Editing an antibody against a Methanocella DUF2769 protein

The target is a DUF2769 domain-containing protein from Methanocella: MATPQENDENYNACICNGCPSFPGNDKKLYCARGKSDKKIVMEGCICPAGCPVYAQHKLRDMYYCINGKAK

The starting antibody Fv, numbered sequentially along each chain, is: VH: QVQLQQSGPGLVKPSQTLSLTCGISGDSISSISDYWNWLRQSPSRGLEWLGRTLYFNEWLNDYAVSMKSRITINPDTSRNQFSLQLNSVTPEDTAVYYCARINPKLGRDNLLAFDVWGRGTLVTVSS VL: QSVLTQPPSASGTPGQRVTISCSGSSSIIRQFNINWYQQVPGKPPKLLIYYSKKRTSGVSDRFSGSKSGTSASLAISGLQSEDEADYYCEAFDPKEYSYVFGGGTKLTVL

Predicted starting complex, target first:
Amino acid sequence: MATPQENDENYNACICNGCPSFPGNDKKLYCARGKSDKKIVMEGCICPAGCPVYAQHKLRDMYYCINGKAK
Amino acid sequence: QVQLQQSGPGLVKPSQTLSLTCGISGDSISSISDYWNWLRQSPSRGLEWLGRTLYFNEWLNDYAVSMKSRITINPDTSRNQFSLQLNSVTPEDTAVYYCARINPKLGRDNLLAFDVWGRGTLVTVSS
Amino acid sequence: QSVLTQPPSASGTPGQRVTISCSGSSSIIRQFNINWYQQVPGKPPKLLIYYSKKRTSGVSDRFSGSKSGTSASLAISGLQSEDEADYYCEAFDPKEYSYVFGGGTKLTVL
Repeated sequence: MATPQENDENYNACICNGCPSFPGNDKKLYCARGKSDKKIVMEGCICPAGCPVYAQHKLRDMYYCINGKAK
Repeated sequence: QVQLQQSGPGLVKPSQTLSLTCGISGDSISSISDYWNWLRQSPSRGLEWLGRTLYFNEWLNDYAVSMKSRITINPDTSRNQFSLQLNSVTPEDTAVYYCARINPKLGRDNLLAFDVWGRGTLVTVSS
Repeated sequence: QSVLTQPPSASGTPGQRVTISCSGSSSIIRQFNINWYQQVPGKPPKLLIYYSKKRTSGVSDRFSGSKSGTSASLAISGLQSEDEADYYCEAFDPKEYSYVFGGGTKLTVL
């Protein structure tokens, strides 16, 4: 299990902007870039179910947008 | 319109390997956003997810914990299909087997659900 | 036992409103989106509702979904005979790293 790199392939594949918890007009790829600077309302986490970056890096946690980048 | 066509034998003897194939039309198996899944359904256990394959830089396979020791899912890009192999079957593996797609980029809200299903294949494990 | 629990059966008469529940731990229901599927006998499941409350294209507005606390609900208004089917809820469980389904609810239209 590895921290995803901050690169264009991961950014473009990231689905955070379609997540019910996405705060709008914000960065994506929180698992590589760290937590959001905005307040997140927990309305569901789609990363485990459908994110290719999550799958490739064998991530196991949730809400990287709140908790910070993957370790 | 995406369609999934299942094929494979409906009768398998105990201890043998169950093998099924799912052909894809109207979509590419290597589409980055698409997840290609196998599931099964039986009266005793209901609907069960078995595993998936997807392409992102490489082929990525994920299996249900209970199935990991016996299951293999293989993509075949040249035939635009993916297969299920379940080793060492017992009568408890008798079920209707389905292939299904998750496409997170269909629509505006990322559809993280099984939106396209094959018709199902009844596989009976019996002597 | 299923992480998601549904009543095994439900019934109603034409024109009525019926609600089918799907219960799980608060961590599962609150943290994950619940999907709902209809299965007519002899056919594969058909996706009705995703993200707990959004209808897929072509699904009647008689179907609606909601989520609260440890429970999600599928409601069917204006019940019709063709609504007679099995209904399943589904979510992803990261502890099991699996898509998990409820046990299903057989809806009978009387």

All structures and binding effects here come from computer modelling, with nothing measured in the lab.

Does the light glutamine 31 to leucine variant outperform its parent, the starting design? No, they are predicted to bind alike. In CDR-L1, both residues rest against the target's Met62 and Tyr63 and make a backbone-to-backbone hydrogen bond with its Cys45. Leucine adds a backbone bond to Tyr63, but the glutamine amide seems dispensable, and the parent stays.

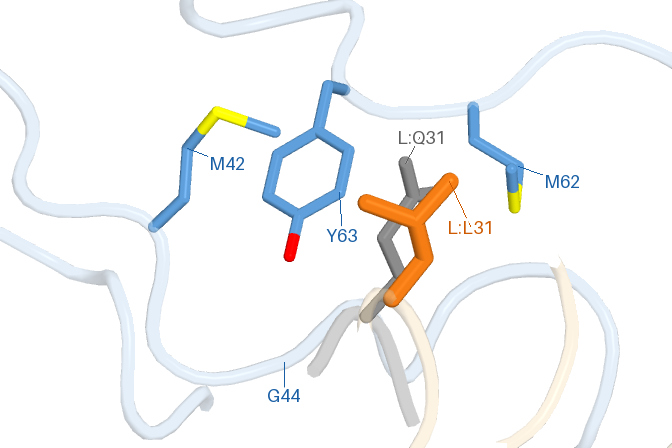
Light glutamine 31 to leucine, with the old side chain gray, the new one orange and target Met42, Gly44, Met62 and Tyr63 blue. Only one of the repeated predictions is pictured each time, with dashes for its possible hydrogen bonds; only those that persist from model to model count as bonds in the text.

Is binding lost with heavy phenylalanine 56 to leucine? Yes, predicted binding declines. This CDR-H2 ring lies across the target's helical residues Glu9, Ala13, Pro52, Val53 and Gln56. Leucine no longer reaches Glu9 or Val53, and although its backbone bonds to Gln56, heavy Asn57 loses its own bond there. The patch probably needs the breadth of a ring, so phenylalanine remains.

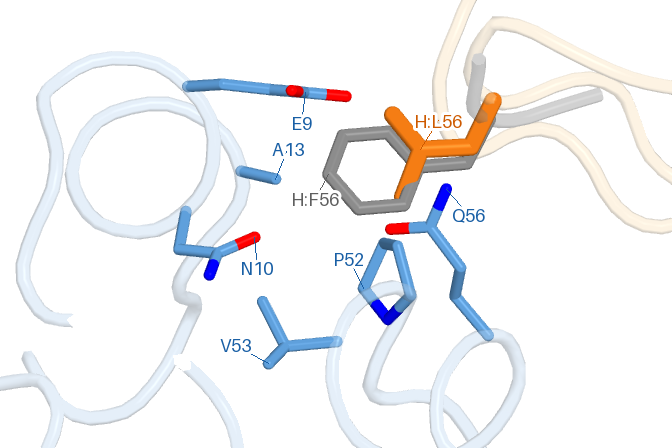
Heavy phenylalanine 56 to leucine, with target Glu9, Ala13, Pro52, Val53 and Gln56.

What does light glutamine 31 to tryptophan do to binding? Nothing notable; it holds steady in the model. Tryptophan trades the target's Met62 for Met42, stays against Tyr63 and keeps the backbone bond to Cys45. With three quite different side chains faring alike, the backbone looks like the useful part of this residue. The edit is set aside.

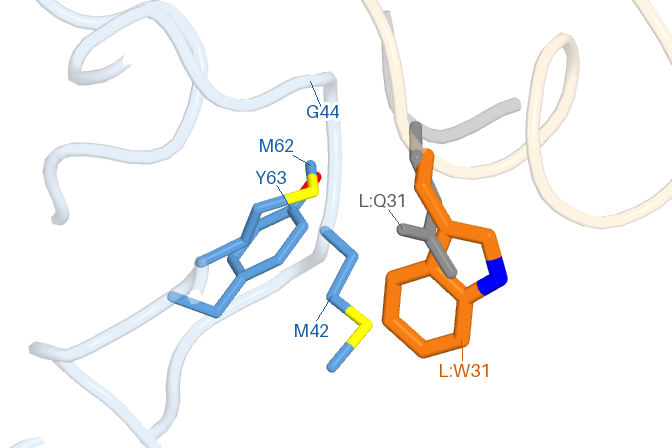
Light glutamine 31 to tryptophan, with target Met42, Gly44, Met62 and Tyr63.

Does the heavy aspartate 109 to glycine variant bind better than the parent? No, the predictions are about level. Neither residue makes a lasting contact with the target from this spot in CDR-H3. Removing a charge and loosening the backbone apparently matter little here, and the parent is unchanged.

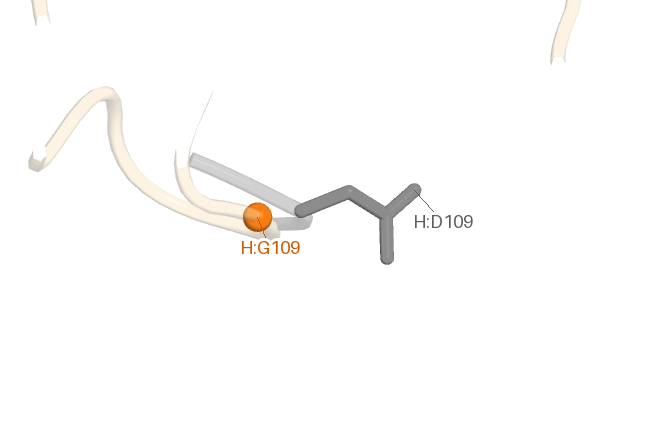
Heavy aspartate 109 to glycine, with no target residue near enough to draw.

Does binding suffer with heavy arginine 52 to aspartate? Yes, predicted binding falls sharply. Arginine reaches from CDR-H2 to hydrogen bond with the backbone of the target's Ala49. Aspartate is much shorter, oppositely charged and unable to donate such a bond. The variant has no reliable modelled placement on the target, so the exact cause is uncertain. Arginine is retained.

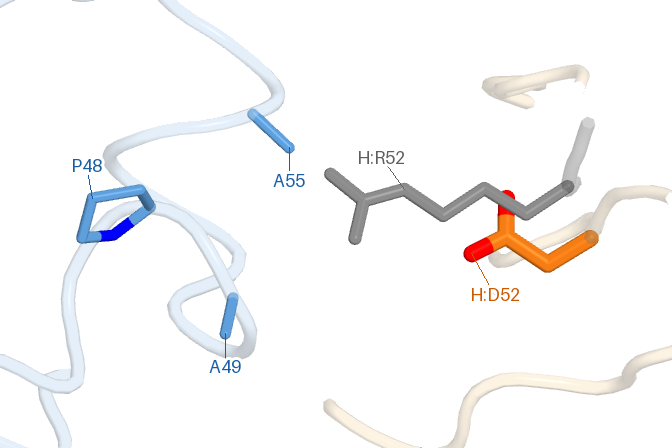
Heavy arginine 52 to aspartate, with target Pro48, Ala49 and Ala55.

How does light phenylalanine 32 to glycine affect binding? It strengthens predicted binding. The CDR-L1 ring leans on the target's Met62, whereas glycine only grazes Gly44, Cys45 and Met62. Contacts alone do not explain the gain. Glycine may relieve crowding or allow a backbone shape that fits the target's loop more closely. This variant becomes the parent.

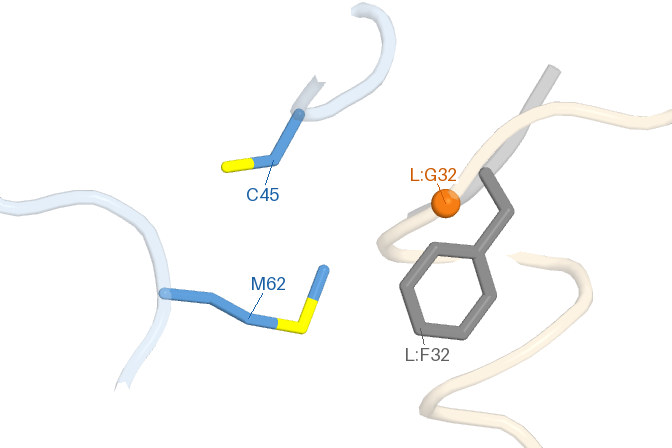
Light phenylalanine 32 to glycine, with target Cys45 and Met62.

Does the heavy asparagine 57 to threonine variant beat the new parent? No, their computed binding is similar. Both small polar residues hydrogen bond from CDR-H2 to the target's Gln56. Heavy Glu58 loses its bond to that glutamine while the backbone of heavy Phe56 gains one, which suggests an even exchange. Asparagine stays.

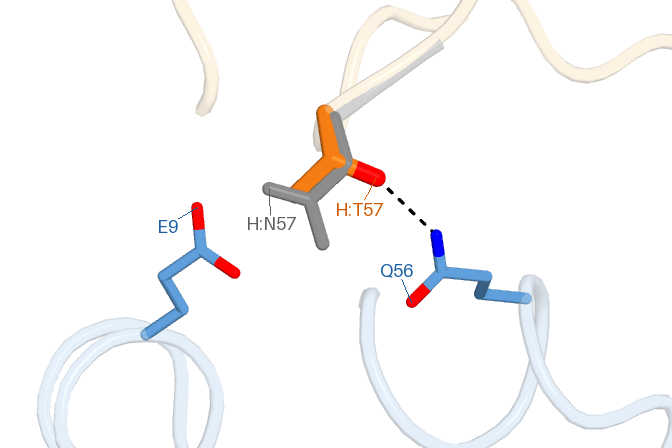
Heavy asparagine 57 to threonine, with target Glu9 and Gln56.

Is binding lost with heavy tyrosine 35 to glutamate? Yes, it declines in the model. This CDR-H1 tyrosine sits against the target's Gly50 and hydrogen bonds to the backbone of Gly50 and Cys51. Glutamate merely brushes Ala49 and Gly50, and heavy Arg52 also loses its bond to Ala49. A carboxylate probably cannot replace a ring that both covers exposed backbone and bonds to it. The edit is dropped.

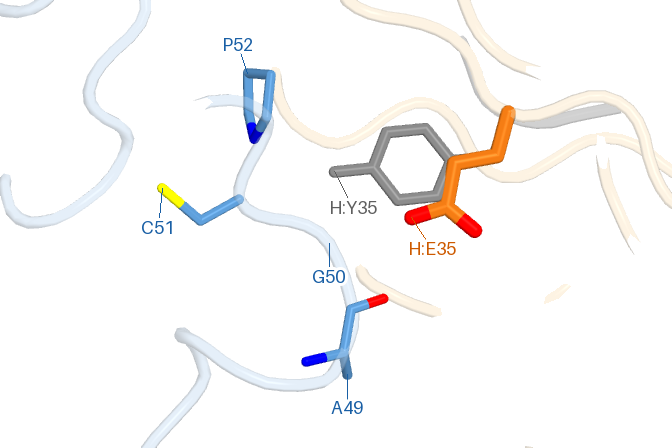
Heavy tyrosine 35 to glutamate, with target Ala49, Gly50, Cys51 and Pro52.

What does light tyrosine 51 to leucine do to binding? Very little, according to the prediction. The CDR-L2 tyrosine touches the target's Pro20 and Ile46, and leucine keeps only Pro20. Heavy Asn110 picks up Ile46 and a bond to the target's Gly18 backbone, perhaps compensating. Heavy Arg52 loses its Ala49 bond here too, so that bond alone is unlikely to explain the large cost of aspartate at heavy 52. The parent stands.

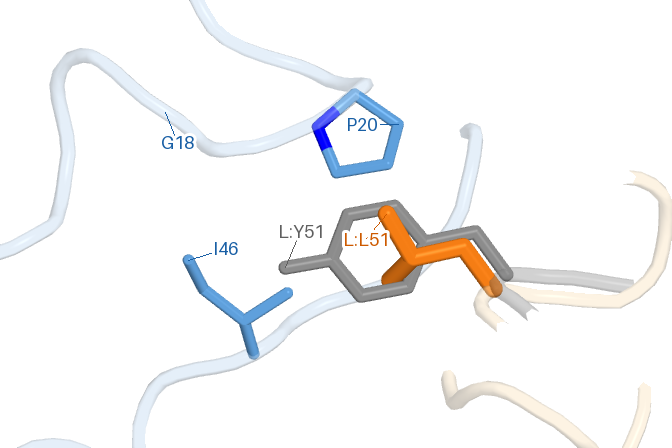
Light tyrosine 51 to leucine, with target Gly18, Pro20 and Ile46.

Does the light proline 94 to serine variant outperform the parent? No, they are expected to perform alike. Proline in CDR-L3 only skims the target's Arg60 and Met62, while serine settles against Pro48. Neither the rigid ring nor the new contact seems decisive, and proline is kept.

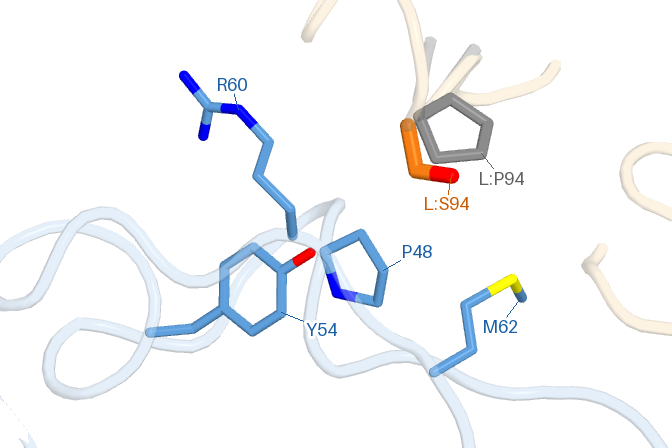
Light proline 94 to serine, with target Pro48, Tyr54, Arg60 and Met62.

Does heavy leucine 112 to phenylalanine cost any binding? Yes, predicted binding drops. Leucine in CDR-H3 meets the target's Ile46 and Gly50, and phenylalanine extends that reach to Ile15 and Ala49. Touching more residues need not mean a better fit: the ring may be too bulky to let the surrounding surfaces settle together. The variant is discarded.

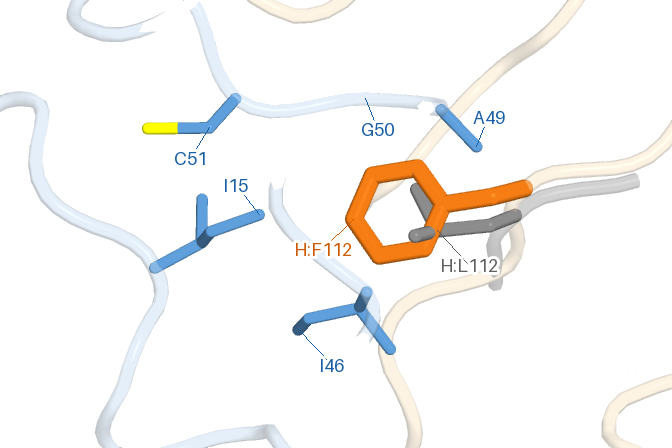
Heavy leucine 112 to phenylalanine, with target Ile15, Ile46, Ala49, Gly50 and Cys51.

What happens to binding with light serine 27 to tyrosine? It holds steady in the model. Both residues make only glancing contact with the target's Met62 from CDR-L1, and other contacts shift in both directions. This position seems too peripheral for a larger side chain to help, so serine remains.

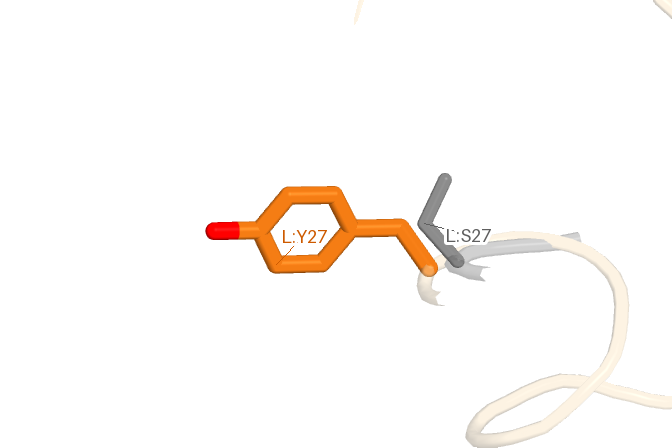
Light serine 27 to tyrosine, with no target residue close enough to show.

Does the light phenylalanine 92 to threonine variant improve on the parent? No, they are predicted to bind about equally. Threonine in CDR-L3 still meets the target's Pro48 and Ala49, suggesting that a small branched residue covers this spot adequately. Heavy Leu112 gains contact with Ala49, while heavy Arg52 again loses its bond there. The edit is not carried forward.

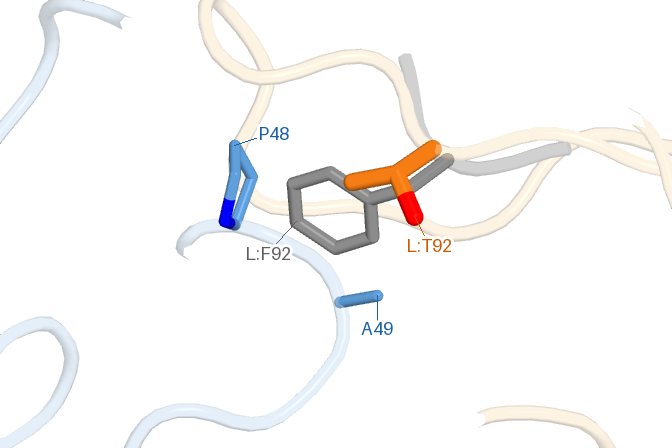
Light phenylalanine 92 to threonine, with target Pro48 and Ala49.

Is binding lost with heavy leucine 60 to tyrosine? Yes, the model has it weakening. Leucine in CDR-H2 nestles against the target's Ala55 and Gln56. Tyrosine gives up Ala55 and hydrogen bonds to Gln56, but heavy Asn57 and Glu58 both lose their bonds to that residue, and heavy Phe56 slips off the target's Val53. The larger side chain appears to displace its neighbours, so leucine stays.

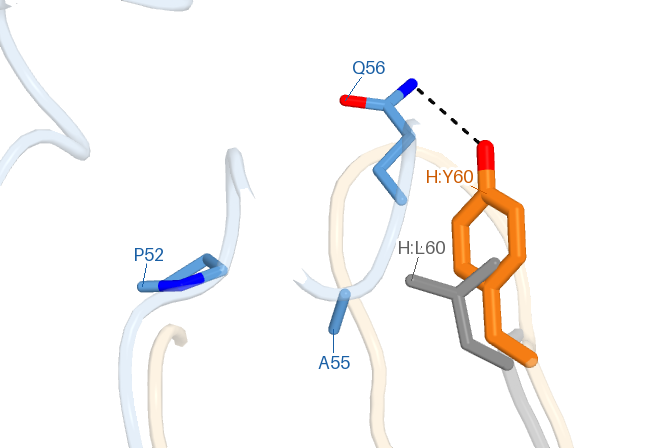
Heavy leucine 60 to tyrosine, with target Pro52, Ala55 and Gln56.

What does light asparagine 33 to phenylalanine do to binding? It strengthens it in the model. Asparagine in CDR-L1 touches the target's Gly44 and hydrogen bonds to its Cys45 backbone. Phenylalanine gives up both and lies against Cys45, Ile46 and Ala49, while heavy Leu112 also comes into contact with Ala49. Covering this nonpolar patch is probably worth more than the lost bond. The variant, which also carries light Gly32, becomes the parent.

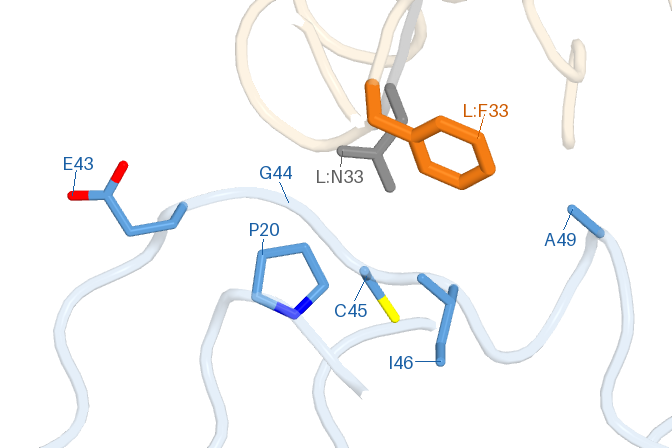
Light asparagine 33 to phenylalanine, with target Pro20, Glu43, Gly44, Cys45, Ile46 and Ala49.

Does the heavy leucine 112 to valine variant outperform this parent? Yes, it is predicted to bind better. Valine keeps all of leucine's contacts, with the target's Ile46, Ala49 and Gly50, and heavy Pro104 now meets the target's Ile15. Together with the phenylalanine result at this position, that suggests a tight space where a compact side chain lets CDR-H3 sit closer. Valine is carried forward.

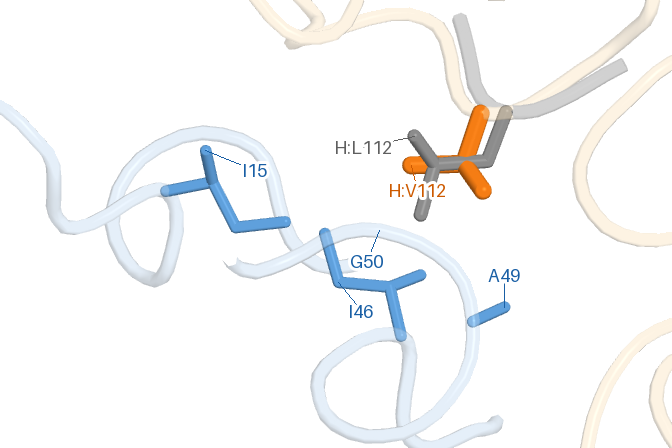
Heavy leucine 112 to valine, with target Ile15, Ile46, Ala49 and Gly50.

Does binding suffer with light glycine 32 to arginine? Yes, predicted binding declines steeply. Glycine lightly touches the target's Glu43, Gly44, Cys45 and Met62, but arginine grazes only Gly44. Light Gln31 loses its backbone bond to the target's Cys45, and light Phe33 loses Ala49. Since glycine also beats phenylalanine here, a large side chain likely disturbs how CDR-L1 lies against the target. Glycine stays.

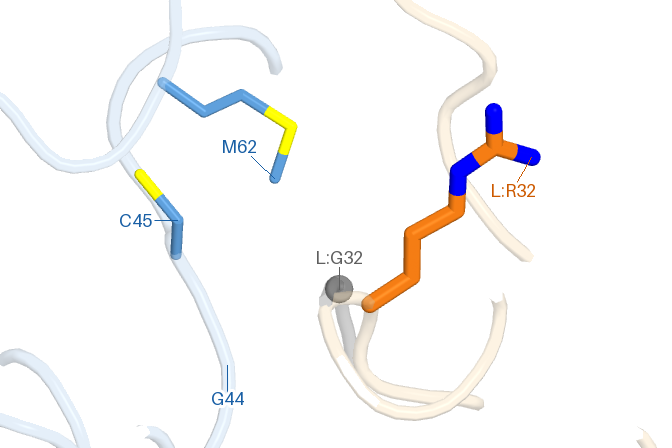
Light glycine 32 to arginine, with target Gly44, Cys45 and Met62.

What does light glutamine 31 to leucine do now that its neighbours are glycine and phenylalanine? Nothing notable; predicted binding holds steady. Both residues touch the target's Met62 and use their backbone to bond with Cys45 and Tyr63. Leucine adds some packing against Tyr63, but the position still seems indifferent to its side chain, and the parent is kept.

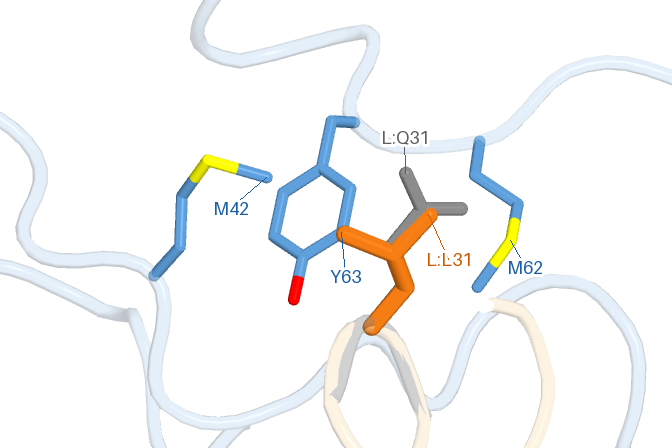
Light glutamine 31 to leucine, with target Met42, Met62 and Tyr63.

The best design combines light phenylalanine 32 to glycine, light asparagine 33 to phenylalanine and heavy leucine 112 to valine. It is predicted to bind far better than the starting antibody, and its interface is modelled with confidence.

Its sequence is: VH: QVQLQQSGPGLVKPSQTLSLTCGISGDSISSISDYWNWLRQSPSRGLEWLGRTLYFNEWLNDYAVSMKSRITINPDTSRNQFSLQLNSVTPEDTAVYYCARINPKLGRDNLVAFDVWGRGTLVTVSS VL: QSVLTQPPSASGTPGQRVTISCSGSSSIIRQGFINWYQQVPGKPPKLLIYYSKKRTSGVSDRFSGSKSGTSASLAISGLQSEDEADYYCEAFDPKEYSYVFGGGTKLTVL

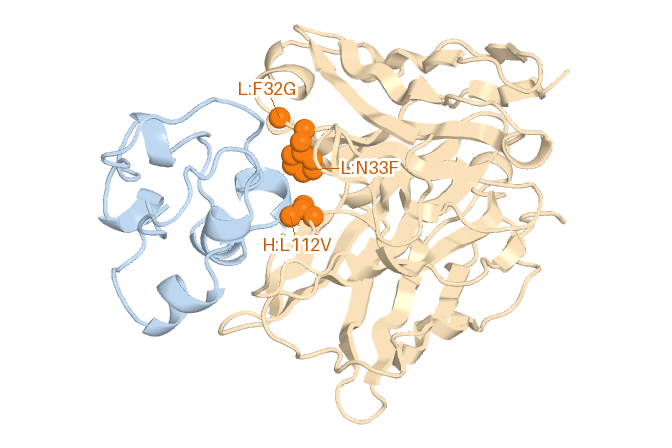
The final complex, with the target pale blue, the antibody pale orange and the side chains that differ from the start as orange spheres.

Against this target, the predictions favor close nonpolar cover over the stretch from Cys45 to Gly50, with phenylalanine at light 33 and a compact valine at heavy 112. They favor glycine at light 32, between that ring and the backbone bond from light 31 to the target's Cys45. The target's backbone from Ala49 to Cys51 is best served by heavy Tyr35 and Arg52, both able to reach it and donate hydrogen bonds. The helical surface around the target's Pro52 and Gln56 prefers a broad ring at heavy 56 and a modest aliphatic residue at heavy 60, leaving room for the polar residues at heavy 57 and 58.

The models argue against acidic residues at heavy 35 and 52, large side chains at light 32, and aromatic rings at heavy 60 and 112. Light 27, 31, 51, 92 and 94 and heavy 57 and 109 tolerate the replacements tried, with no clear predicted gain. Size is best judged one position at a time, since two of the three favorable edits make a side chain smaller.